# Nanobody replacements against a Bacteroidota addiction module antitoxin

The target was a Bacteroidota protein annotated as an addiction module antitoxin, or possibly one domain of it. Its site spanned an N-terminal loop, the following strand and nearby helices bearing lysines and hydrophobic side chains.

Target sequence: MMNEDDESQEFLYTIIPTSIYKKELKKYKKQPKKFDKIEKIVQILMEKGSEGIPFDRYPHLLTGNYKGCMECHIEPDLLLIWKQYEEEKLIILNRVGTHSELFN

Starting nanobody: QVQLVESGGGLVQAGGSLRLSCAASGSTYIIYSMGWYRQAPGKQRELVAAIYSSGRTDYADSVKGRFTLSRDNAKNTVYLQMNSLKPEDTAVYYCNVDYVEDYWGQGTQVTVSS

Computed backbone of the complex, before any changes:
């Protein structure tokens, strides 16, 4: 009989980080409160996708160079950018950083 | 820091089997994927098998049907069951864990004699 712990550890979405995302995330290893906030949002994406992001994080579609990507505010000036391919249940984590880092 | 403990390599006759294991410990970070790569002398390192957060698995075409990757999420451990081994499977096999950074095991030699 399969137990609930085995099933509860597989997530709805496949999460694949870009190499740029990983370099940016690594910078936050020295800032554990920010790192923890980033990982909590990524956990929501793994479990529920974009639809799970709380409204007070201001999730929204981007235009321009990030057309087709979503963004949300982990903090007022700490942003996460991802792209969701719903048919594949796939989320690509593109960028994480401050507004100036990601848009300048 | 993540520590990777690999085991299960060795010498085996063609047609035989080996089971590799890799346990990741020492971090609460999100793990995006775990799996195995291999590198034969004079060749590029290639993906053998990977398992992702959703439980989705990918296999190299050359091992499909012969190798099976499984994961024990409670232990952050992956297992590679290698059946019907061929001399061309001879390589150093590296565990890979992809999270904040890519982490690699030190490698384990698999040698398949004809």
């Amino acid at each position: 009989m399969m137990n609930e712990d085995d099933e509860s550890q597989e997530f709805l979405y496949t999460i694949i980080p870009t190499s740029i995302y990983k370099k940016e995330l690594k910078k936050y290893k020295k800032q554990p409160k920010k790192f923890d906030k980033i990982e909590k949002i990524v956990q929501i994406l793994m479990e529920k996708g974009s639809e799970g992001i709380p409204f007070d994080r201001y999730p929204h579609l981007l235009t321009g160079n990030y057309k087709g990507c979503m963004e949300c505010h982990i903090e007022p000036d700490l942003l996460l950018i991802w792209k969701q391919y719903e048919e594949e249940k796939l989320i690509i984590l593109n960028r994480v950083g401050t507004h100036s880092e990601l848009f300048n | 820091q993540v520590q990777l403990v690999e085991s299960g390599g060795g010498l085996v006759q063609a047609g035989g089997s080996l089971r590799l294991s890799c346990a990741a410990s020492g971090s609460t970070y999100i793990i995006y994927s775990m799996g195995w790569y291999r590198q034969a002398p004079g060749k590029q390192r290639e993906l053998v098998a990977a398992i992702y957060s959703s439980g989705r698995t990918d296999y190299a075409d050359s091992v499909k049907g012969r190798f099976t990757l499984s994961r024990d999420n409670a232990k952050n451990t992956v297992y590679l069951q290698m059946n019907s081994l061929k001399p061309e499977d001879t390589a150093v096999y590296y565990c890979n864990v992809d999270y904040v950074e890519d982490y690699w095991g030190q490698g384990t030699q698999v040698t398949v004699s004809s």

Numbering is sequential along each chain and follows no antibody scheme. Initially, the binder's CDR1 lay against target residues including I15, F35, V42 and M46, CDR2 ran along target F11 to I15, and CDR3 faced target K22, K26 and K29. All structures and outcomes here were computed predictions, not laboratory measurements.

## Step 1: S53D

In CDR2, S53 hydrogen-bonded to the target backbone at F11, Y13 and I15. Recognition of the target was predicted to improve with S53D, which became the current lead. Aspartate kept the F11 and I15 bonds, lost the Y13 bond and settled against target T14, I15 and M46, while framework N73 shifted its contacts along the target loop. The snugger fit at position 53 probably helped.

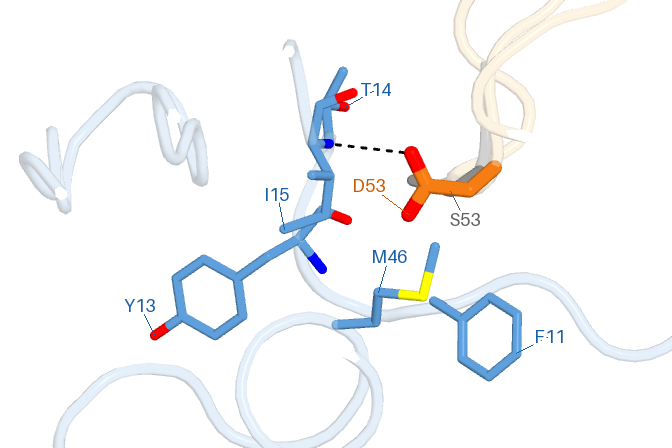
S53D beside target F11, Y13, T14, I15 and M46, with the old side chain gray, the new one orange and target residues blue. Only one of the repeated predictions is pictured each time, with dashes for its possible hydrogen bonds; the discussion ignores those that don't recur across predictions.

## Step 2: Y52T

In the current lead, CDR2 residue Y52 rested on target T14 and I16. With Y52T in place, predicted binding was weaker, so tyrosine stayed. Threonine touched only T14, and a new hydrogen bond from binder R56 to that residue apparently could not make up for covering less of the strand.

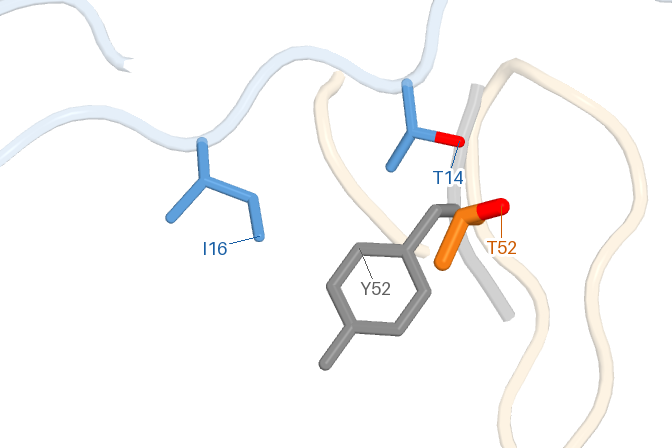
Y52T beside target T14 and I16.

## Step 3: D102N

D102 in CDR3 formed a salt bridge with target K22. Per the model, binding after D102N fell far below that of the current lead. Asparagine only grazed K22. Since it resembles aspartate in size but is neutral, lost charge attraction was the likely cause.

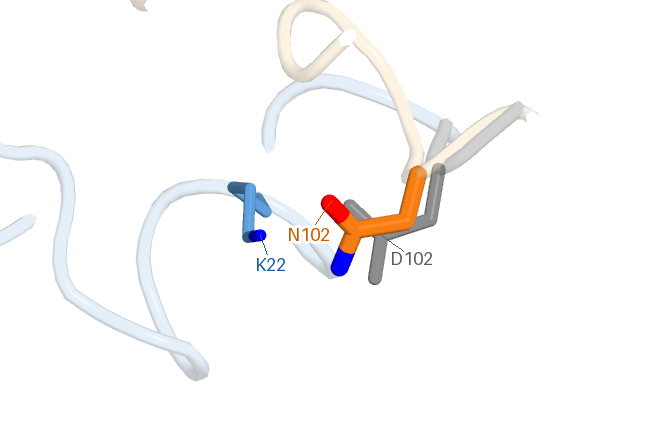
D102N beside target K22.

## Step 4: V100Q

V100 in CDR3 sat among target L25, K26, K29 and F35. The computed reading of V100Q was a large loss in affinity. The variant could not be placed reliably. A polar amide probably suited this patch poorly, as leucine, phenylalanine and the carbon stems of lysines make a greasy surface.

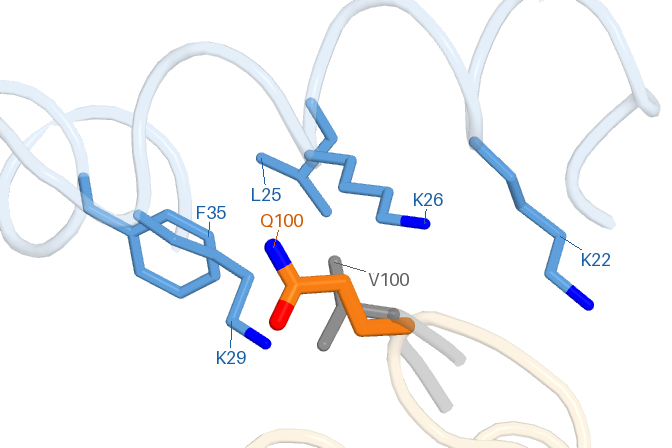
V100Q overlaid on the earlier design's pose, with target K22, L25, K26, K29 and F35.

## Step 5: G55Y

G55 in CDR2 made only glancing contact with target E10. Predicted binding after G55Y was much weaker, and no dependable arrangement of the complex emerged. The loop may have needed glycine's backbone freedom or lacked room for a ring.

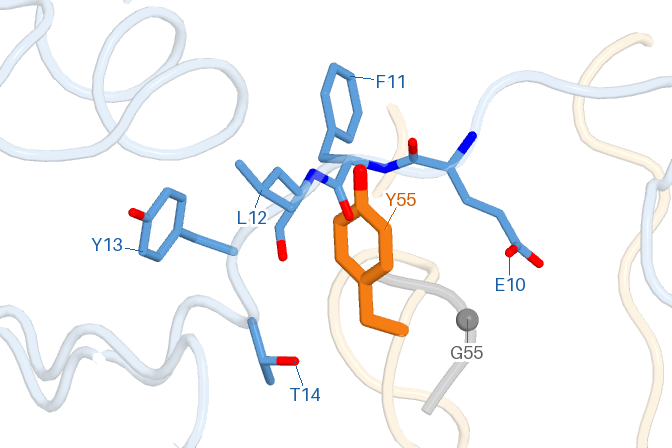
G55Y overlaid on the earlier design's pose, with target E10 through T14.

## Step 6: D102Y

This replacement put an aromatic ring in place of the CDR3 aspartate paired with target K22. Recognition was predicted to deteriorate sharply with D102Y. The pose was too uncertain to assign contacts, but neutral tyrosine presumably forfeited the salt bridge, as asparagine had.

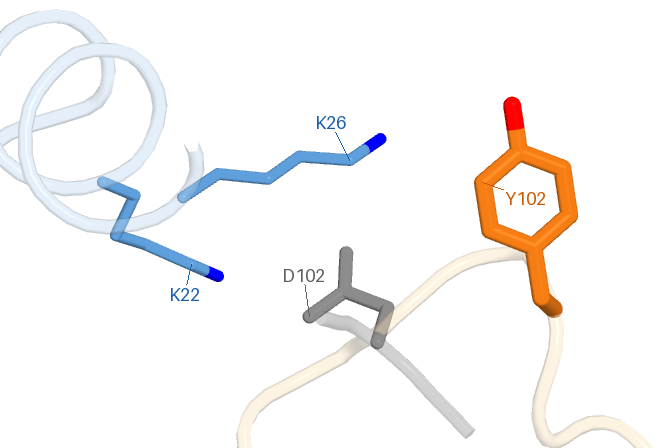
D102Y overlaid on the earlier design's pose, with target K22 and K26.

## Step 7: S54R

S54 in CDR2 lay against target T14 and hydrogen-bonded to it. With S54R in place, modelled binding was far weaker than for the current lead. No trustworthy pose resulted. Arginine was probably too long to reproduce serine's close approach to the strand.

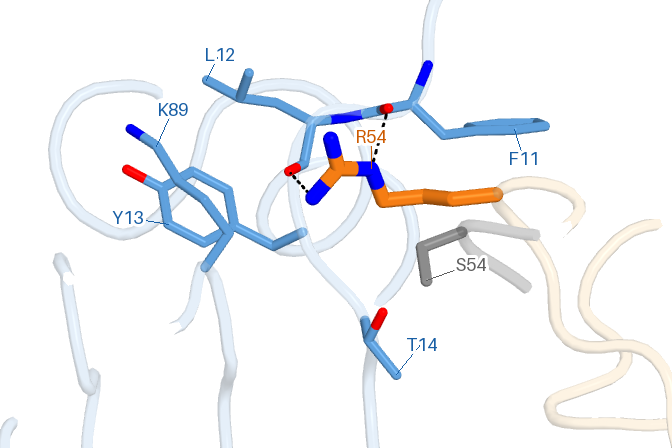
S54R with target F11 through T14 and K89.

## Step 8: D98W

Like D102, CDR3 residue D98 made a salt bridge with target K22. Per the model, binding after D98W declined. Tryptophan leaned on target P17 and K22, and CDR1 rearranged: binder I30 left target E39 and V42 for F11, while binder Y32 gained V42 and M46. The new packing apparently did not repay the lost charge pair and I30 contacts.

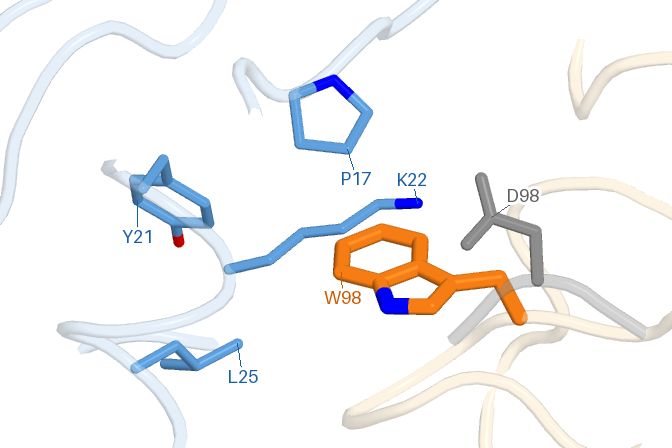
D98W with target P17, Y21, K22 and L25.

## Step 9: S54Y

Tyrosine replaced the CDR2 serine bonded to target T14. The prediction for S54Y read as a large drop in affinity, with the binding geometry unresolved. Tyrosine also carries a hydroxyl, but its ring probably held that group too far out to substitute for serine's.

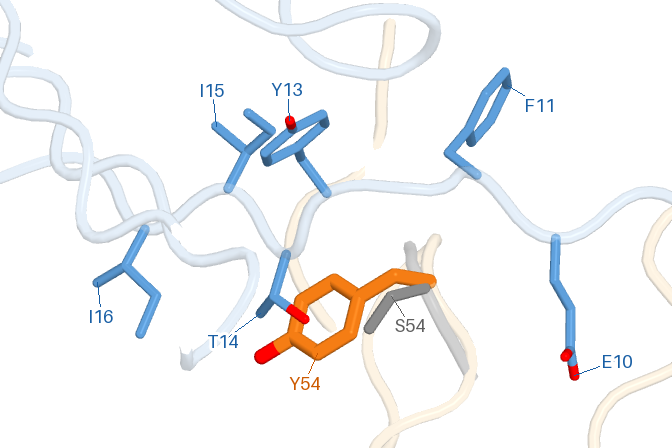
S54Y overlaid on the earlier design's pose, with target E10, F11 and Y13 through I16.

## Step 10: D102L

Leucine took the place of CDR3's D102, a charge partner of target K22. Computed binding after D102L was weaker. Leucine scarcely reached K22, again pointing to the missing charge. The contacts did not explain why it cost less than asparagine or tyrosine.

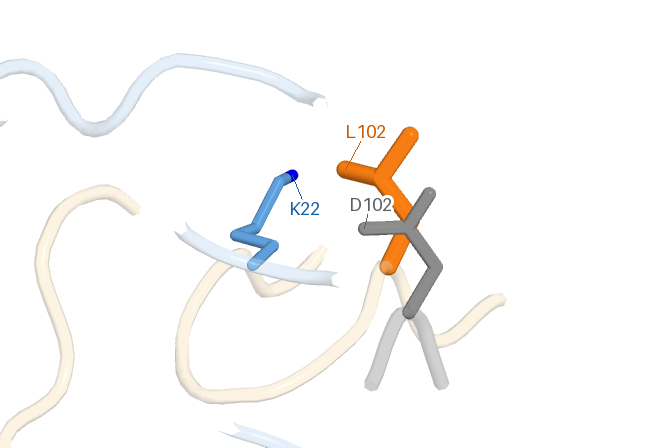
D102L beside target K22.

## Step 11: Y52D

The CDR2 ring covering target T14 and I16 was exchanged for a short acid. Recognition was expected to deteriorate greatly with Y52D. The model could not position this variant with confidence. Aspartate probably lost coverage, as threonine had, while also bringing charge near hydrophobic I16.

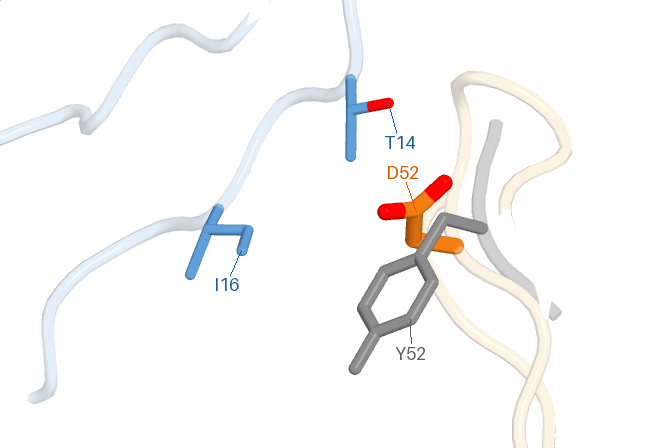
Y52D overlaid on the earlier design's pose, with target T14 and I16.

## Step 12: D98Q

A neutral amide replaced CDR3's D98, which had paired with target K22. With D98Q in place, predicted binding was much weaker than for the current lead. Its contacts remained uncertain. Glutamine likely gave up the salt bridge without the broad surface that may have cushioned the loss for tryptophan.

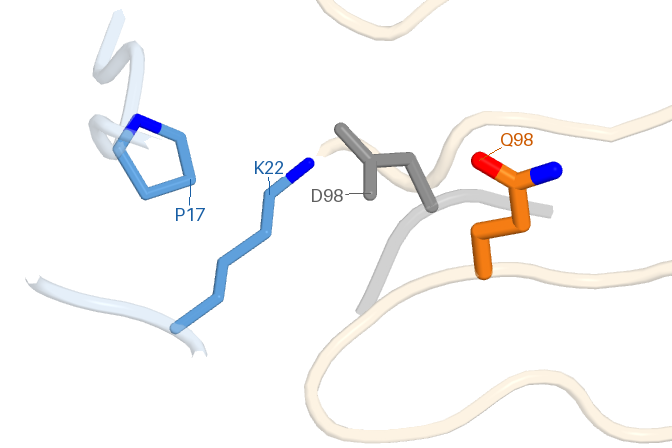
D98Q beside target P17 and K22.

## Step 13: S54F

Phenylalanine replaced S54, a CDR2 hydrogen-bond partner of target T14. Per the model, binding after S54F dropped steeply, and no reliable placement was found. Together with arginine and tyrosine, this suggested that the position tolerated bulk poorly, whether charged or aromatic.

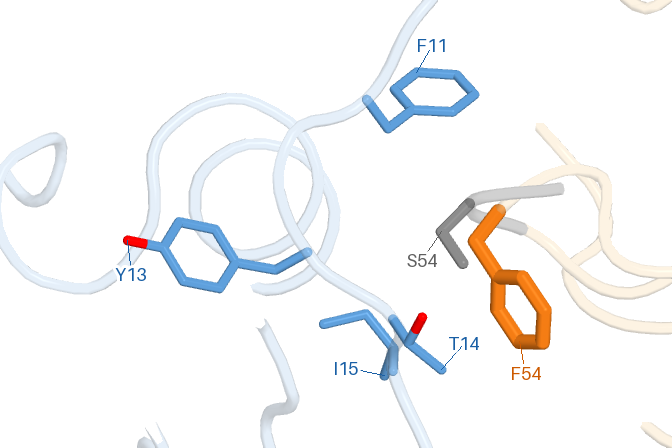
S54F with target F11, Y13, T14 and I15.

## Step 14: V100I

This replacement added one carbon to the CDR3 valine nestled against target L25, K26, K29 and F35. The computed reading of V100I was a gain in affinity, and S53D/V100I became the current lead. Isoleucine kept the same neighbors and probably filled the greasy patch better. Nearby shifts may have contributed: the backbone of binder Y99 gained a hydrogen bond to target K22, and binder E101 moved its salt bridge from target K29 to K26.

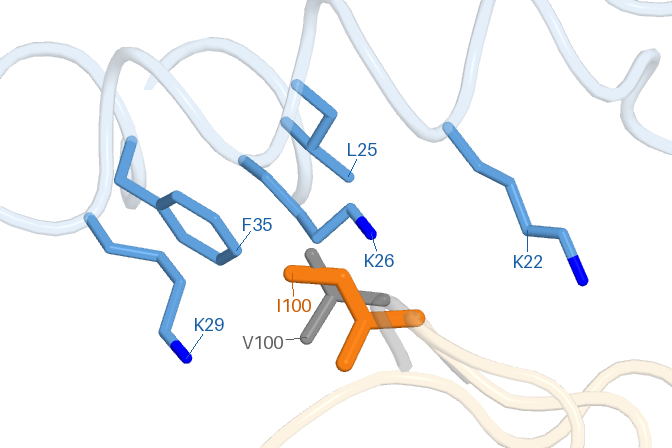
V100I with target K22, L25, K26, K29 and F35.

## Step 15: I100S

In CDR3 of the current lead, I100 pressed against target L25, K26, K29 and F35. Predicted binding after I100S was far weaker. Serine merely brushed target K22, L25 and K29, and binder Y99 lost its backbone bond. A small polar side chain seemingly left the patch unfilled.

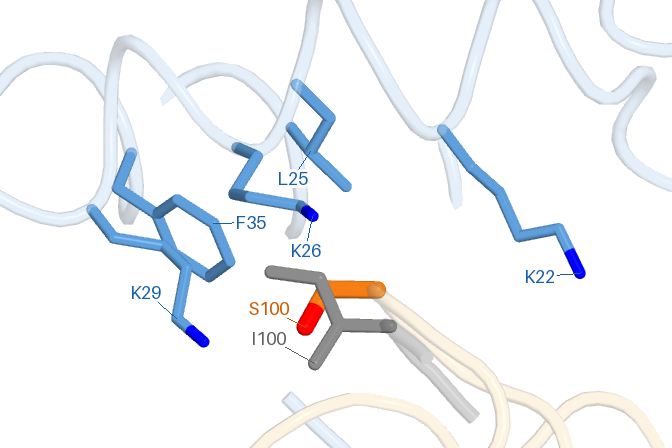
I100S with target K22, L25, K26, K29 and F35.

## Step 16: Y52R

Arginine replaced the CDR2 tyrosine lying across target T14 and I16. Recognition was predicted to deteriorate severely with Y52R, and the pose was poorly defined. Length alone seemed insufficient, since a flexible, charged chain probably could not cover the strand as a flat ring did.

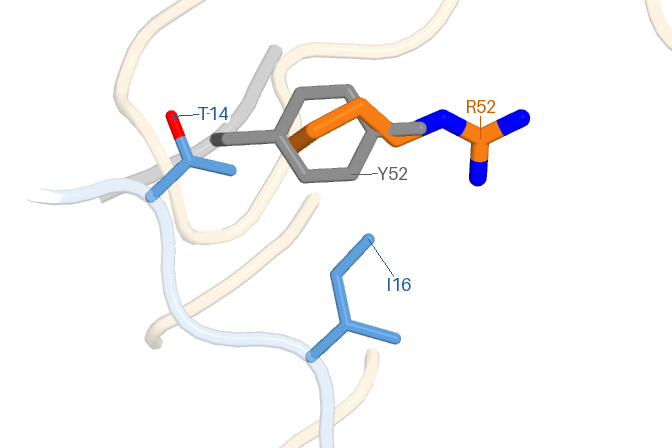
Y52R overlaid on the earlier design's pose, with target T14 and I16.

## Step 17: D53V

D53 in CDR2 hydrogen-bonded to the target backbone at F11 and I15, and fitted against those residues, T14 and M46. With D53V in place, modelled binding was far weaker than for the current lead. Valine retained only packing with F11 and M46. Unlike serine and aspartate, its side chain cannot hydrogen-bond, which likely loosened the loop's hold on the strand.

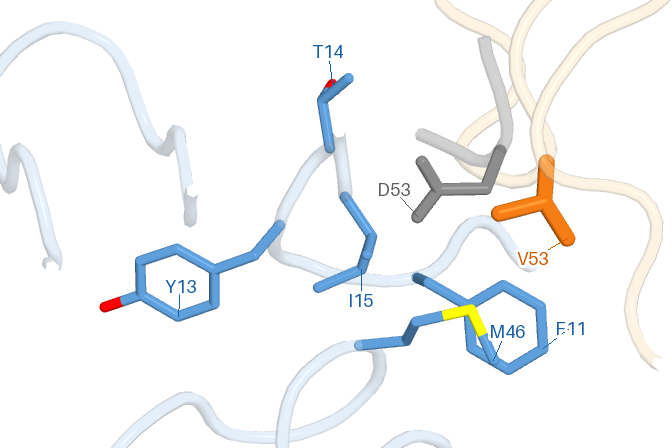
D53V with target F11, Y13, T14, I15 and M46.

## The resulting design and the target's preferences

The best design overall was S53D/V100I, predicted to bind far better than the starting nanobody, with a confidently modelled interface.

Final sequence: QVQLVESGGGLVQAGGSLRLSCAASGSTYIIYSMGWYRQAPGKQRELVAAIYDSGRTDYADSVKGRFTLSRDNAKNTVYLQMNSLKPEDTAVYYCNVDYIEDYWGQGTQVTVSS

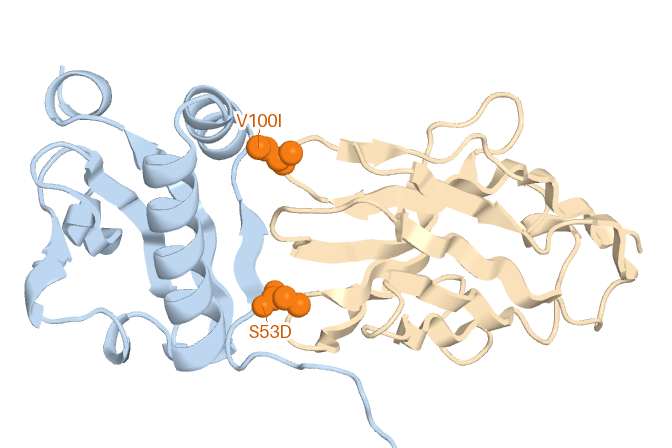
The whole final complex, with the target pale blue, the binder pale orange and the S53D/V100I side chains as orange spheres.

Along the target's loop and strand, the predictions favored a close-fitting CDR2: an aromatic ring at 52 over target T14 and I16, a short hydrogen-bonding side chain at 53 (aspartate above serine), serine at 54 and glycine at 55.

On the helical side, they favored acids at binder positions 98 and 102, both paired with target K22, and a branched hydrophobic residue at 100 (isoleucine above valine) against target L25, F35 and the lysine stems. Binder Y29, I30 and Y32 supplied further packing through CDR1, though they were never varied.

The changes to avoid, by these predictions, were bulk at 54 or 55, loss of the ring at 52, a nonpolar residue at 53, a polar one at 100, and removal of the negative charge at 98 or 102.